Researcher: The target is a DNA primase/polymerase bifunctional N-terminal domain-containing protein from Acetobacteraceae.

Its sequence: MTPLQHALECAARGWAVYPVAQDKTPRTPNGHKAASTDPERIRAMHVQFGFVLVGIRTGETSNLAVLDIDRQHNGLEWWRDNRHRLPATRAHRTRSGGLHLYFIHKPGLRCSTARIAPGIDVRAEGGSIIYWPSARLEVLSDAPIAEWPEWLTPAPKPAVAPSWQPLHVTHGDKARNYATAALHNAVQRVAGTTTGSRNAALNAETFSLARFVQSGSLSPTEIAGAMAHAGIAAGLEAAEVQATIASALGSAAR

The starting 64-residue minibinder: MTKEERKQKKQIEKDYELLKRMAKESGDPEKLRYVEKMGKFIKSGKNNLDALDNVTYYAKVYMQ

A model of the two together, with the target as the first chain:
């Protein structure tokens, strides 16, 4: 079967598909969000981008949640220890030698990495998988797709303050709280900057935030880390981000 | 480098490998571009390790 034929077969099962390159990179500009069950749209995507691998958008769209058992991070040990607790369901071999176990999507279930156990990931709302049979990987089970087991609950993420304050919150410190809010607003402005002014925005915002270093309300490393994230998120090149932040903080210290 | 700086750098590298995996599995081209640039940022030079910790923390929030 061709990759296009696999994509159409997935769509007939109600799974929304999108074209993926051999290296697992989406071929659509908006990634898995382009996924469709409409054969006419799938054929059009094949003409424009080409199915090499077949991606499936998980979550509500396809009514799928996939337990991704990653051999490379020892997921097979957990699977061997816990397989007696798993219902029979559709299972596929992955290219890395692990397993995808298909389940019916559970509302509210989100993607997670290693939050069930090392090497055990969840692909659900907001995520995607590769349909590995399209690359001639083994279908280990074609059992009817089971409901997501209630006991497979990803560990909650740590209750962590916004990344600018993980360990440095001081109680009742109005100056610190103000500076932190200014940092967040600067990150938002830079990350949202469109082409043509991104570097200038990064420079100006970093320079302005340096006032909080003199007052002791923020450290240079807090500013540098947050603004580096913002520049990278805006699409600036790494060397440009590094040089601009270093220059802005250096100039402000003068 | 001190023993603690070596440990800190090792943790940053471990976190970066996790972020690369998350971006790949998301299928989101924006996230893929982000980790590519983040990797270059980490490798590019004389970044303060505390600043790199902060970048990796923001990246973890972004990838979720």
């Amino acid at each position: 079967m061709t990759p296009l034929q696999h994509a159409l077969e997935c769509a007939a099962r109600g799974w929304a598909v999108y074209p993926v390159a051999q290296d697992k990179t989406p071929r659509t500009p908006n990634g898995h969000k382009a996924a469709s069950t409409d054969p006419e749209r799938i054929r059009a995507m094949h003409v424009q981008f080409g199915f090499v691998l077949v991606g499936i958008r998980t979550g509500e769209t396809s009514n799928l949640a996939v337990l991704d058992i990653d051999r490379q991070h020892n997921g097979l040990e957990w699977w061997r220890d816990n397989r007696h607790r798993l219902p029979a369901t559709r299972a596929h071999r992955t290219r890395s030698g692990g397993l995808h176990l298909y389940f019916i999507h559970k509302p509210g279930l989100r993607c997670s990495t290693a939050r069930i156990a090392p090497g055990i990931d969840v692909r659900a709302e907001g995520g995607s998988i590769i349909y590995w049979p399209s690359a001639r990987l083994e279908v280990l089970s074609d059992a009817p797709i089971a409901e997501w087991p209630e006991w497979l609950t990803p560990a909650p993420k740590p209750a962590v303050a916004p990344s600018w304050q993980p360990l440095h919150v001081t109680h009742g410190d109005k100056a610190r709280n103000y500076a932190t809010a200014a940092l967040h607003n600067a990150v938002q402005r830079v990350a949202g900057t469109t082409t043509g002014s991104r570097n200038a925005a990064l420079n100006a915002e970093t320079f302005s935030l340096a006032r909080f270093v003199q007052s002791g309300s923020l450290s240079p490393t807090e500013i540098a880390g947050a603004m580096a994230h913002a520049g990278i998120a805006a699409g600036l090149e790494a060397a440009e981000v590094q040089a601009t932040i270093a220059s802005a903080l250096g100039s402000a210290a003068r | 480098m001190t023993k603690e700086e070596r440990k800190q750098k090792k943790q940053i590298e471990k976190d970066y490998e996790l972020l690369k995996r998350m971006a790949k599995e998301s299928g989101d081209p924006e996230k893929l571009r982000y980790v590519e640039k983040m990797g270059k940022f980490i490798k590019s030079g004389k970044n303060n390790l505390d600043a790199l910790d902060n970048v990796t923390y923001y990246a973890k929030v972004y990838m979720q």

Where does the binder sit?

Modeller: Its second and third helices lie against a mostly helical stretch of the target, from Thr221 to Gln242. Binder Phe41 covers target Ala228, Ile232 and Val241, while binder Tyr34, Tyr58 and Tyr62 gather around target His229. All structures and outcomes here come from computation, not measurement.

Researcher: What happens when the first step changes binder Ser44 to Leu, in helix 2?

Modeller: Predicted affinity rises, and this becomes the baseline. Serine only grazes target Gln242. In a shifted pose, leucine rests on target Ala238 and Ala239, and its backbone hydrogen-bonds to Gln242. Those alanines plausibly suit a nonpolar partner.

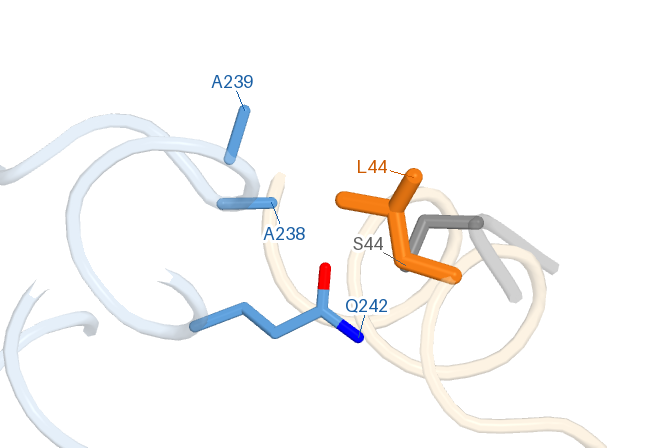
Ser44 to Leu, with the old side chain gray, the new one orange, and target Ala238, Ala239 and Gln242 blue. Each close-up shows one of several predicted models, with close polar atoms joined by dashes; the text follows the consensus of the predictions, so the two can differ.

Researcher: And Phe41 to Trp, on the same helix?

Modeller: The modelled interaction gets much weaker, so Phe41 stays. Tryptophan keeps phenylalanine's partners, adding target Ala238 and a hydrogen bond to target Gln242, but the pose moves and binder Leu44 loses its backbone hydrogen bond. The larger ring may fit poorly.

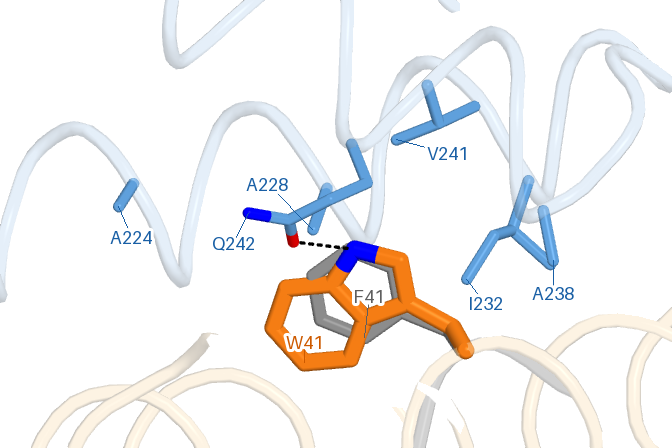
Phe41 to Trp, among target Ala228, Ile232, Val241 and Gln242.

Researcher: What about Asp50 to Leu in helix 3, with Gln64 to Ser at the tail?

Modeller: Predicted affinity falls, and both are dropped. The pose shifts, with position 50 still against target Thr221, while serine loses glutamine's faint contact with target Thr113, Ala114 and Arg115. Either mutation could be responsible.

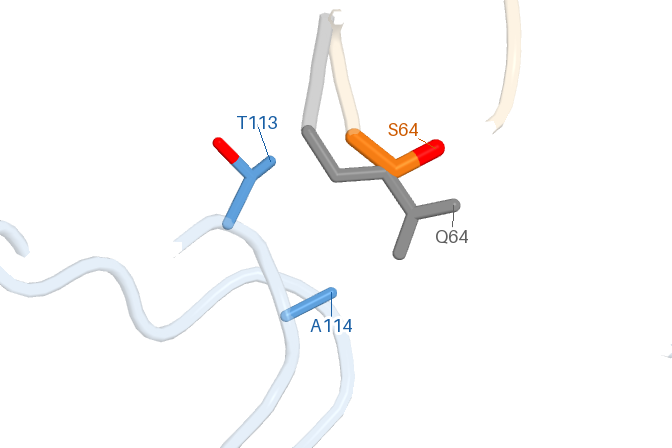
Gln64 to Ser, with target Thr113 and Ala114.

Researcher: Glu30 to Lys in helix 2, and Tyr57 to Lys in helix 3?

Modeller: This variant is predicted to bind more tightly, and both carry forward. As the pose shifts, position 30 comes to brush target Ala233, and position 57 trades packing against target Trp164 for a light touch on Pro162. These contacts don't explain the gain.

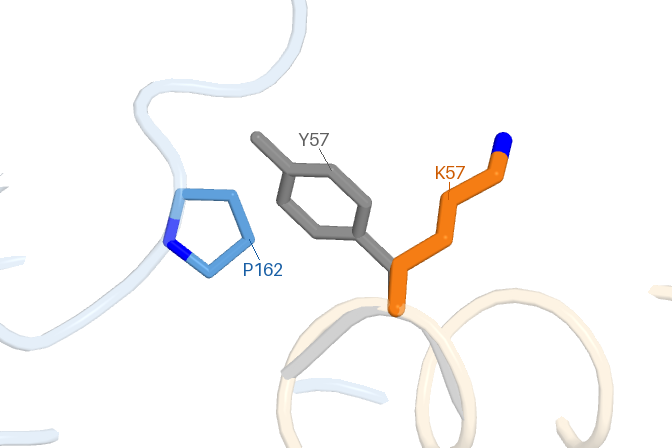
Tyr57 to Lys, beside target Pro162.

Researcher: How does Asp28 to Leu fare, in the loop before helix 2?

Modeller: Predicted affinity is about the same, so the baseline stands. Leucine settles against target His32, which aspartate hardly reaches, and other contacts rearrange without a clear net benefit.

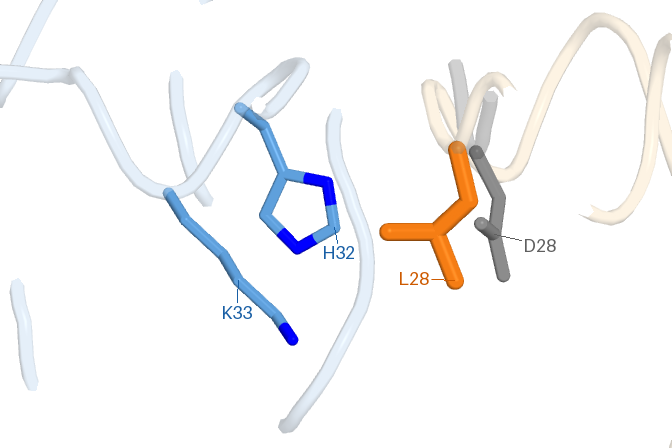
Asp28 to Leu, near target His32 and Lys33.

Researcher: Suppose a step combines Lys37 to Arg and Met38 to Leu in helix 2 with Val55 to His in helix 3.

Modeller: The modelled interaction gets stronger, and all three join the baseline. Arginine keeps target Gly235 and gains Ile232, giving up Leu236 and the salt bridge to Glu237. Position 38 still only skims target Ile232. Histidine extends beyond valine's partner, target Gly225, to Ala228 and His229. That wider coverage may help, but no mutation is isolated.

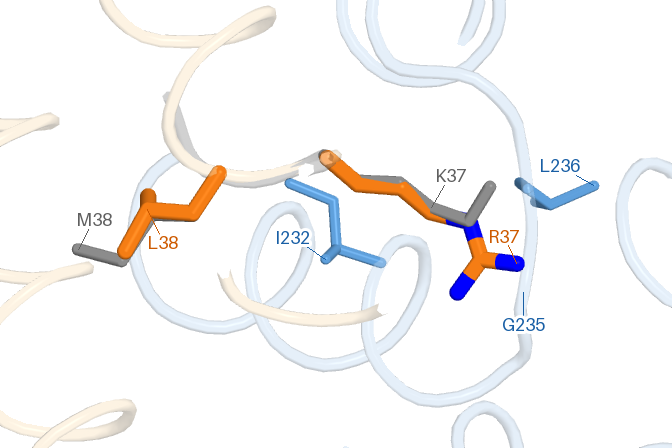
Lys37 to Arg and Met38 to Leu, with target Ile232, Gly235 and Leu236.

Researcher: Then Arg37 to Glu with Lys40 to Ala, a helical turn apart?

Modeller: Predicted affinity drops sharply, and neither is kept. The binder can no longer be placed reliably. In the baseline, Arg37 lies on target Ile232 and Gly235, and binder Lys40 grazes target Glu237 and Ala238. Removing two positive charges and adding a negative one near Glu237 could cause repulsion.

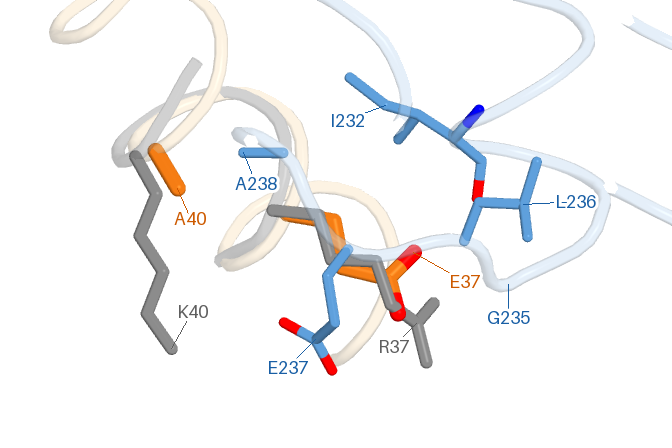
Arg37 to Glu and Lys40 to Ala, overlaid on the baseline pose near target Ile232 and Glu237.

Researcher: What of Lys7 to Tyr in helix 1, with Lys40 to Met?

Modeller: The pair is predicted to destabilize the complex and is set aside. Neither residue at position 7 makes lasting target contact, and methionine loses lysine's light touch on target Glu237. The shifted pose gives binder Arg37 a salt bridge to Glu237, but its losses include binder Tyr58 against target Trp164, so the cause is unclear.

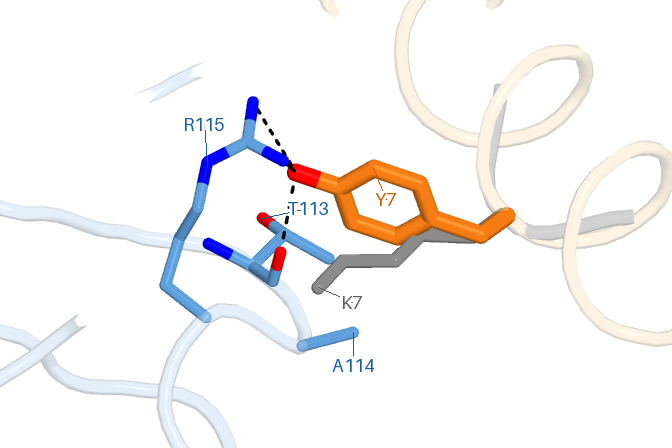
Lys7 to Tyr, with target Thr113, Ala114 and Arg115.

Researcher: His55 to Leu and Tyr62 to Thr, both in helix 3?

Modeller: Predicted affinity is far lower, so the baseline holds. Leucine keeps histidine's partners and adds target Ile232. Threonine still touches target His229, and hydrogen-bonds to it and, through backbone, to target Lys157. Some packing is lost elsewhere, and removing the aromatic ring may matter, but the contacts don't readily explain so large a fall.

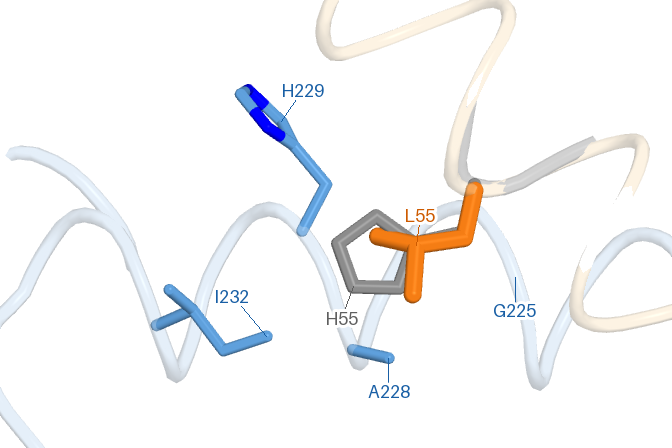
His55 to Leu, facing target Gly225, Ala228, His229 and Ile232.

Researcher: And Gly45 to Asn alone, in helix 2?

Modeller: That design is predicted to bind much more weakly and is discarded. Glycine has no persistent target contact, yet the variant has no dependable pose. Perhaps this position lacks room for a side chain, or needs glycine's backbone freedom.

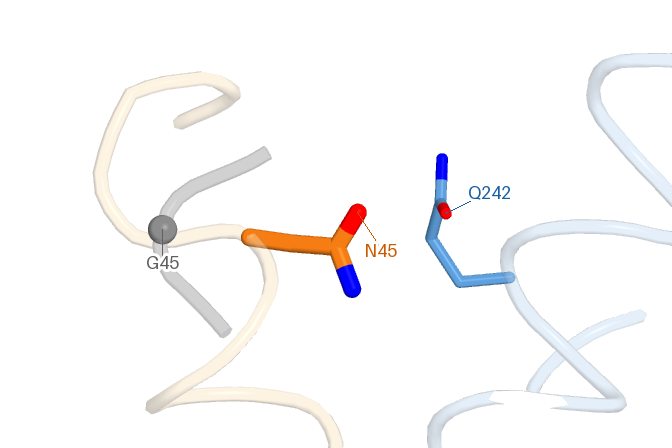
Gly45 to Asn, overlaid on the baseline pose near target Gln242.

Researcher: How about Arg37 to Pro with Lys40 to Phe?

Modeller: Predicted affinity falls steeply, and neither carries forward. There is no trustworthy pose to read contacts from. Proline may disrupt helix 2 where arginine meets target Ile232 and Gly235, and both positive charges near target Glu237 are again gone.

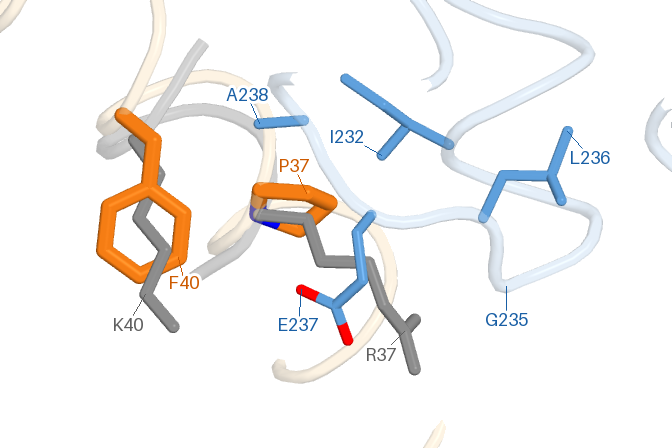
Arg37 to Pro and Lys40 to Phe, overlaid on the baseline pose near target Gly235 and Glu237.

Researcher: What if a step returns Leu38 to Met?

Modeller: The modelled interaction is essentially unchanged, and Leu38 stays. Either side chain just brushes target Ile232, which suggests position 38 contributes little to the earlier triple mutation.

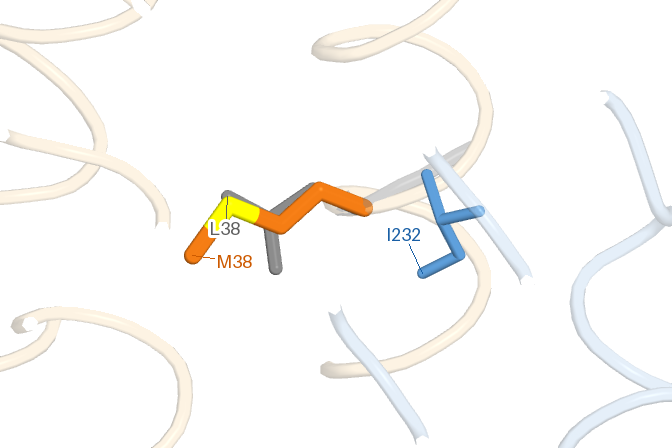
Leu38 to Met, beside target Ile232.

Researcher: Asp50 to Asn with Tyr58 to Asp, along helix 3?

Modeller: These are predicted to destabilize the complex greatly, so both are rejected. In the baseline, Asp50 touches target Thr221, while Tyr58 nestles among target Trp164, His184, Val187, Ala226 and His229, hydrogen-bonding to His184. The variant's placement is uncertain, but a short, charged aspartate probably suits that pocket poorly.

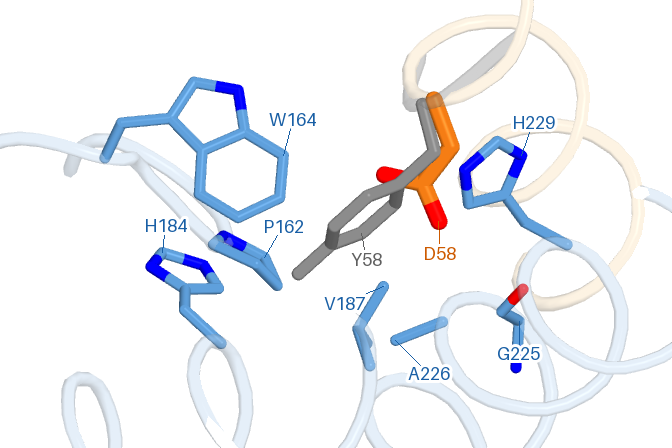
Tyr58 to Asp, overlaid on the baseline pose among target Trp164, His184 and His229.

Researcher: And Lys40 to Ile, Phe41 to Lys and Tyr58 to His together?

Modeller: Predicted affinity is much lower, leaving the baseline in place. No convincing pose emerges. Lysine would bring charge onto phenylalanine's nonpolar patch, and histidine may not reach target His184 as tyrosine does, though the three effects can't be separated.

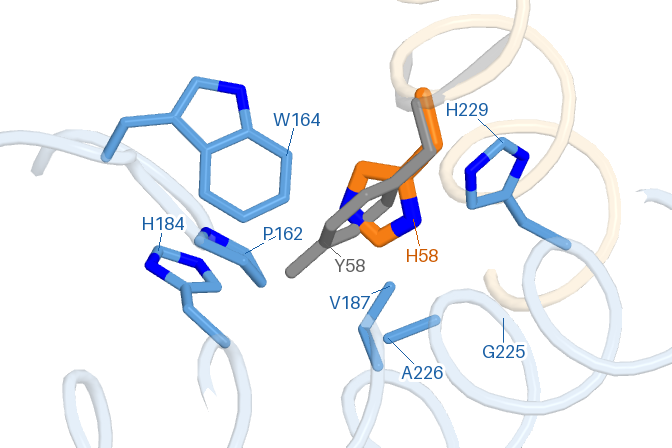
Tyr58 to His, overlaid on the baseline pose among target Trp164, His184 and His229.

Researcher: What does Arg37 to Lys with His55 to Leu do?

Modeller: Predicted affinity is higher, making this the baseline. Lysine keeps target Ile232 and Gly235 and adds a salt bridge to Glu237. Leucine covers target Gly225, Ala228 and His229 as histidine does, but with a nonpolar surface. Elsewhere, binder Glu25 pairs with target Lys24, and binder Gly27 forms a backbone hydrogen bond with target His32. Since Leu55 is tolerated here, Tyr62 to Thr is the likelier cause of that earlier pair's loss.

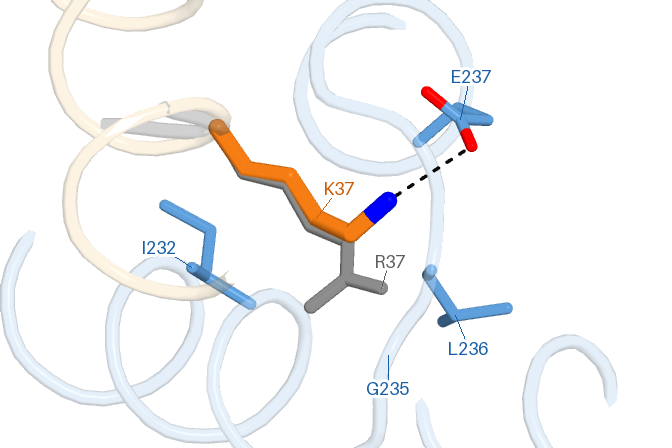
Arg37 to Lys, with target Ile232, Gly235 and Glu237.

Researcher: And Arg21 to Gln, in helix 1?

Modeller: Predicted affinity hardly moves, and Arg21 remains. Arginine forms salt bridges with target Asp70 and Asp121 and leans on His73, whereas glutamine holds no stable contact. The cost of shedding water may offset those charge pairs.

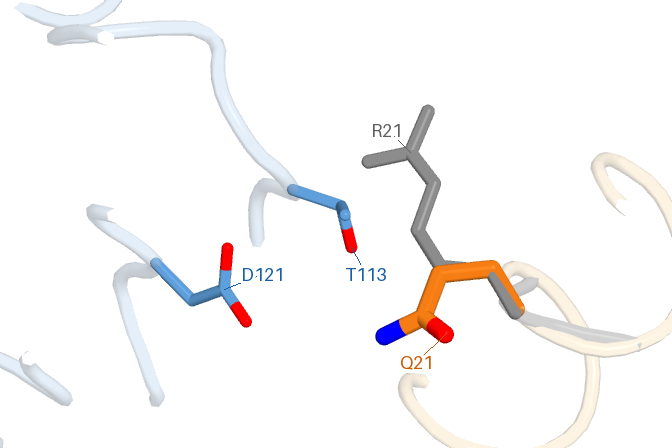
Arg21 to Gln, with target Thr113 and Asp121.

Researcher: Which design is best overall?

Modeller: The current baseline, which has a confidently modelled interface and is predicted to bind far more tightly than the start. Its net mutations are Glu30 to Lys, Met38 to Leu, Ser44 to Leu, Val55 to Leu and Tyr57 to Lys.

Its sequence: MTKEERKQKKQIEKDYELLKRMAKESGDPKKLRYVEKLGKFIKLGKNNLDALDNLTKYAKVYMQ

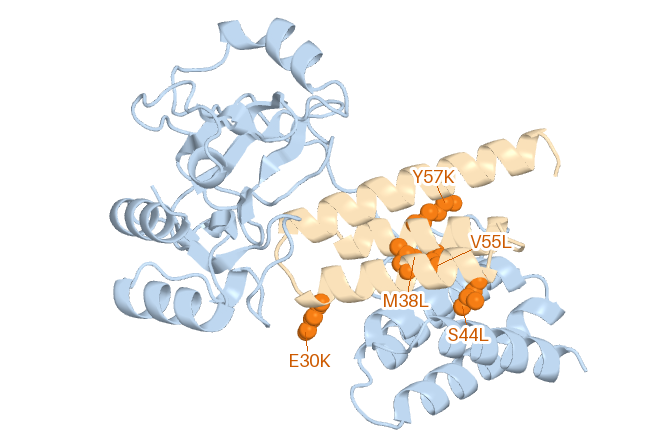
The whole final complex, with the target pale blue, the binder pale orange and side chains that differ from the start as orange spheres.

Researcher: So what does this target want from a binder?

Modeller: The predictions favor nonpolar coverage from helices 2 and 3: binder Phe41 over target Ala228, Ile232 and Val241, and binder Leu44 on target Ala238 and Ala239. With less certainty, because the mutations come in groups, they favor binder Leu55 over target Gly225, binder Tyr58 and Tyr62 around target His229, and positive side chains at binder positions 37 and 40 near target Glu237. Binder positions 21, 28 and 38 tolerate the alternatives tried. The predictions argue against tryptophan at 41 and asparagine at 45, and probably against charge at 41 or 58, threonine at 62, and glutamate or proline at 37.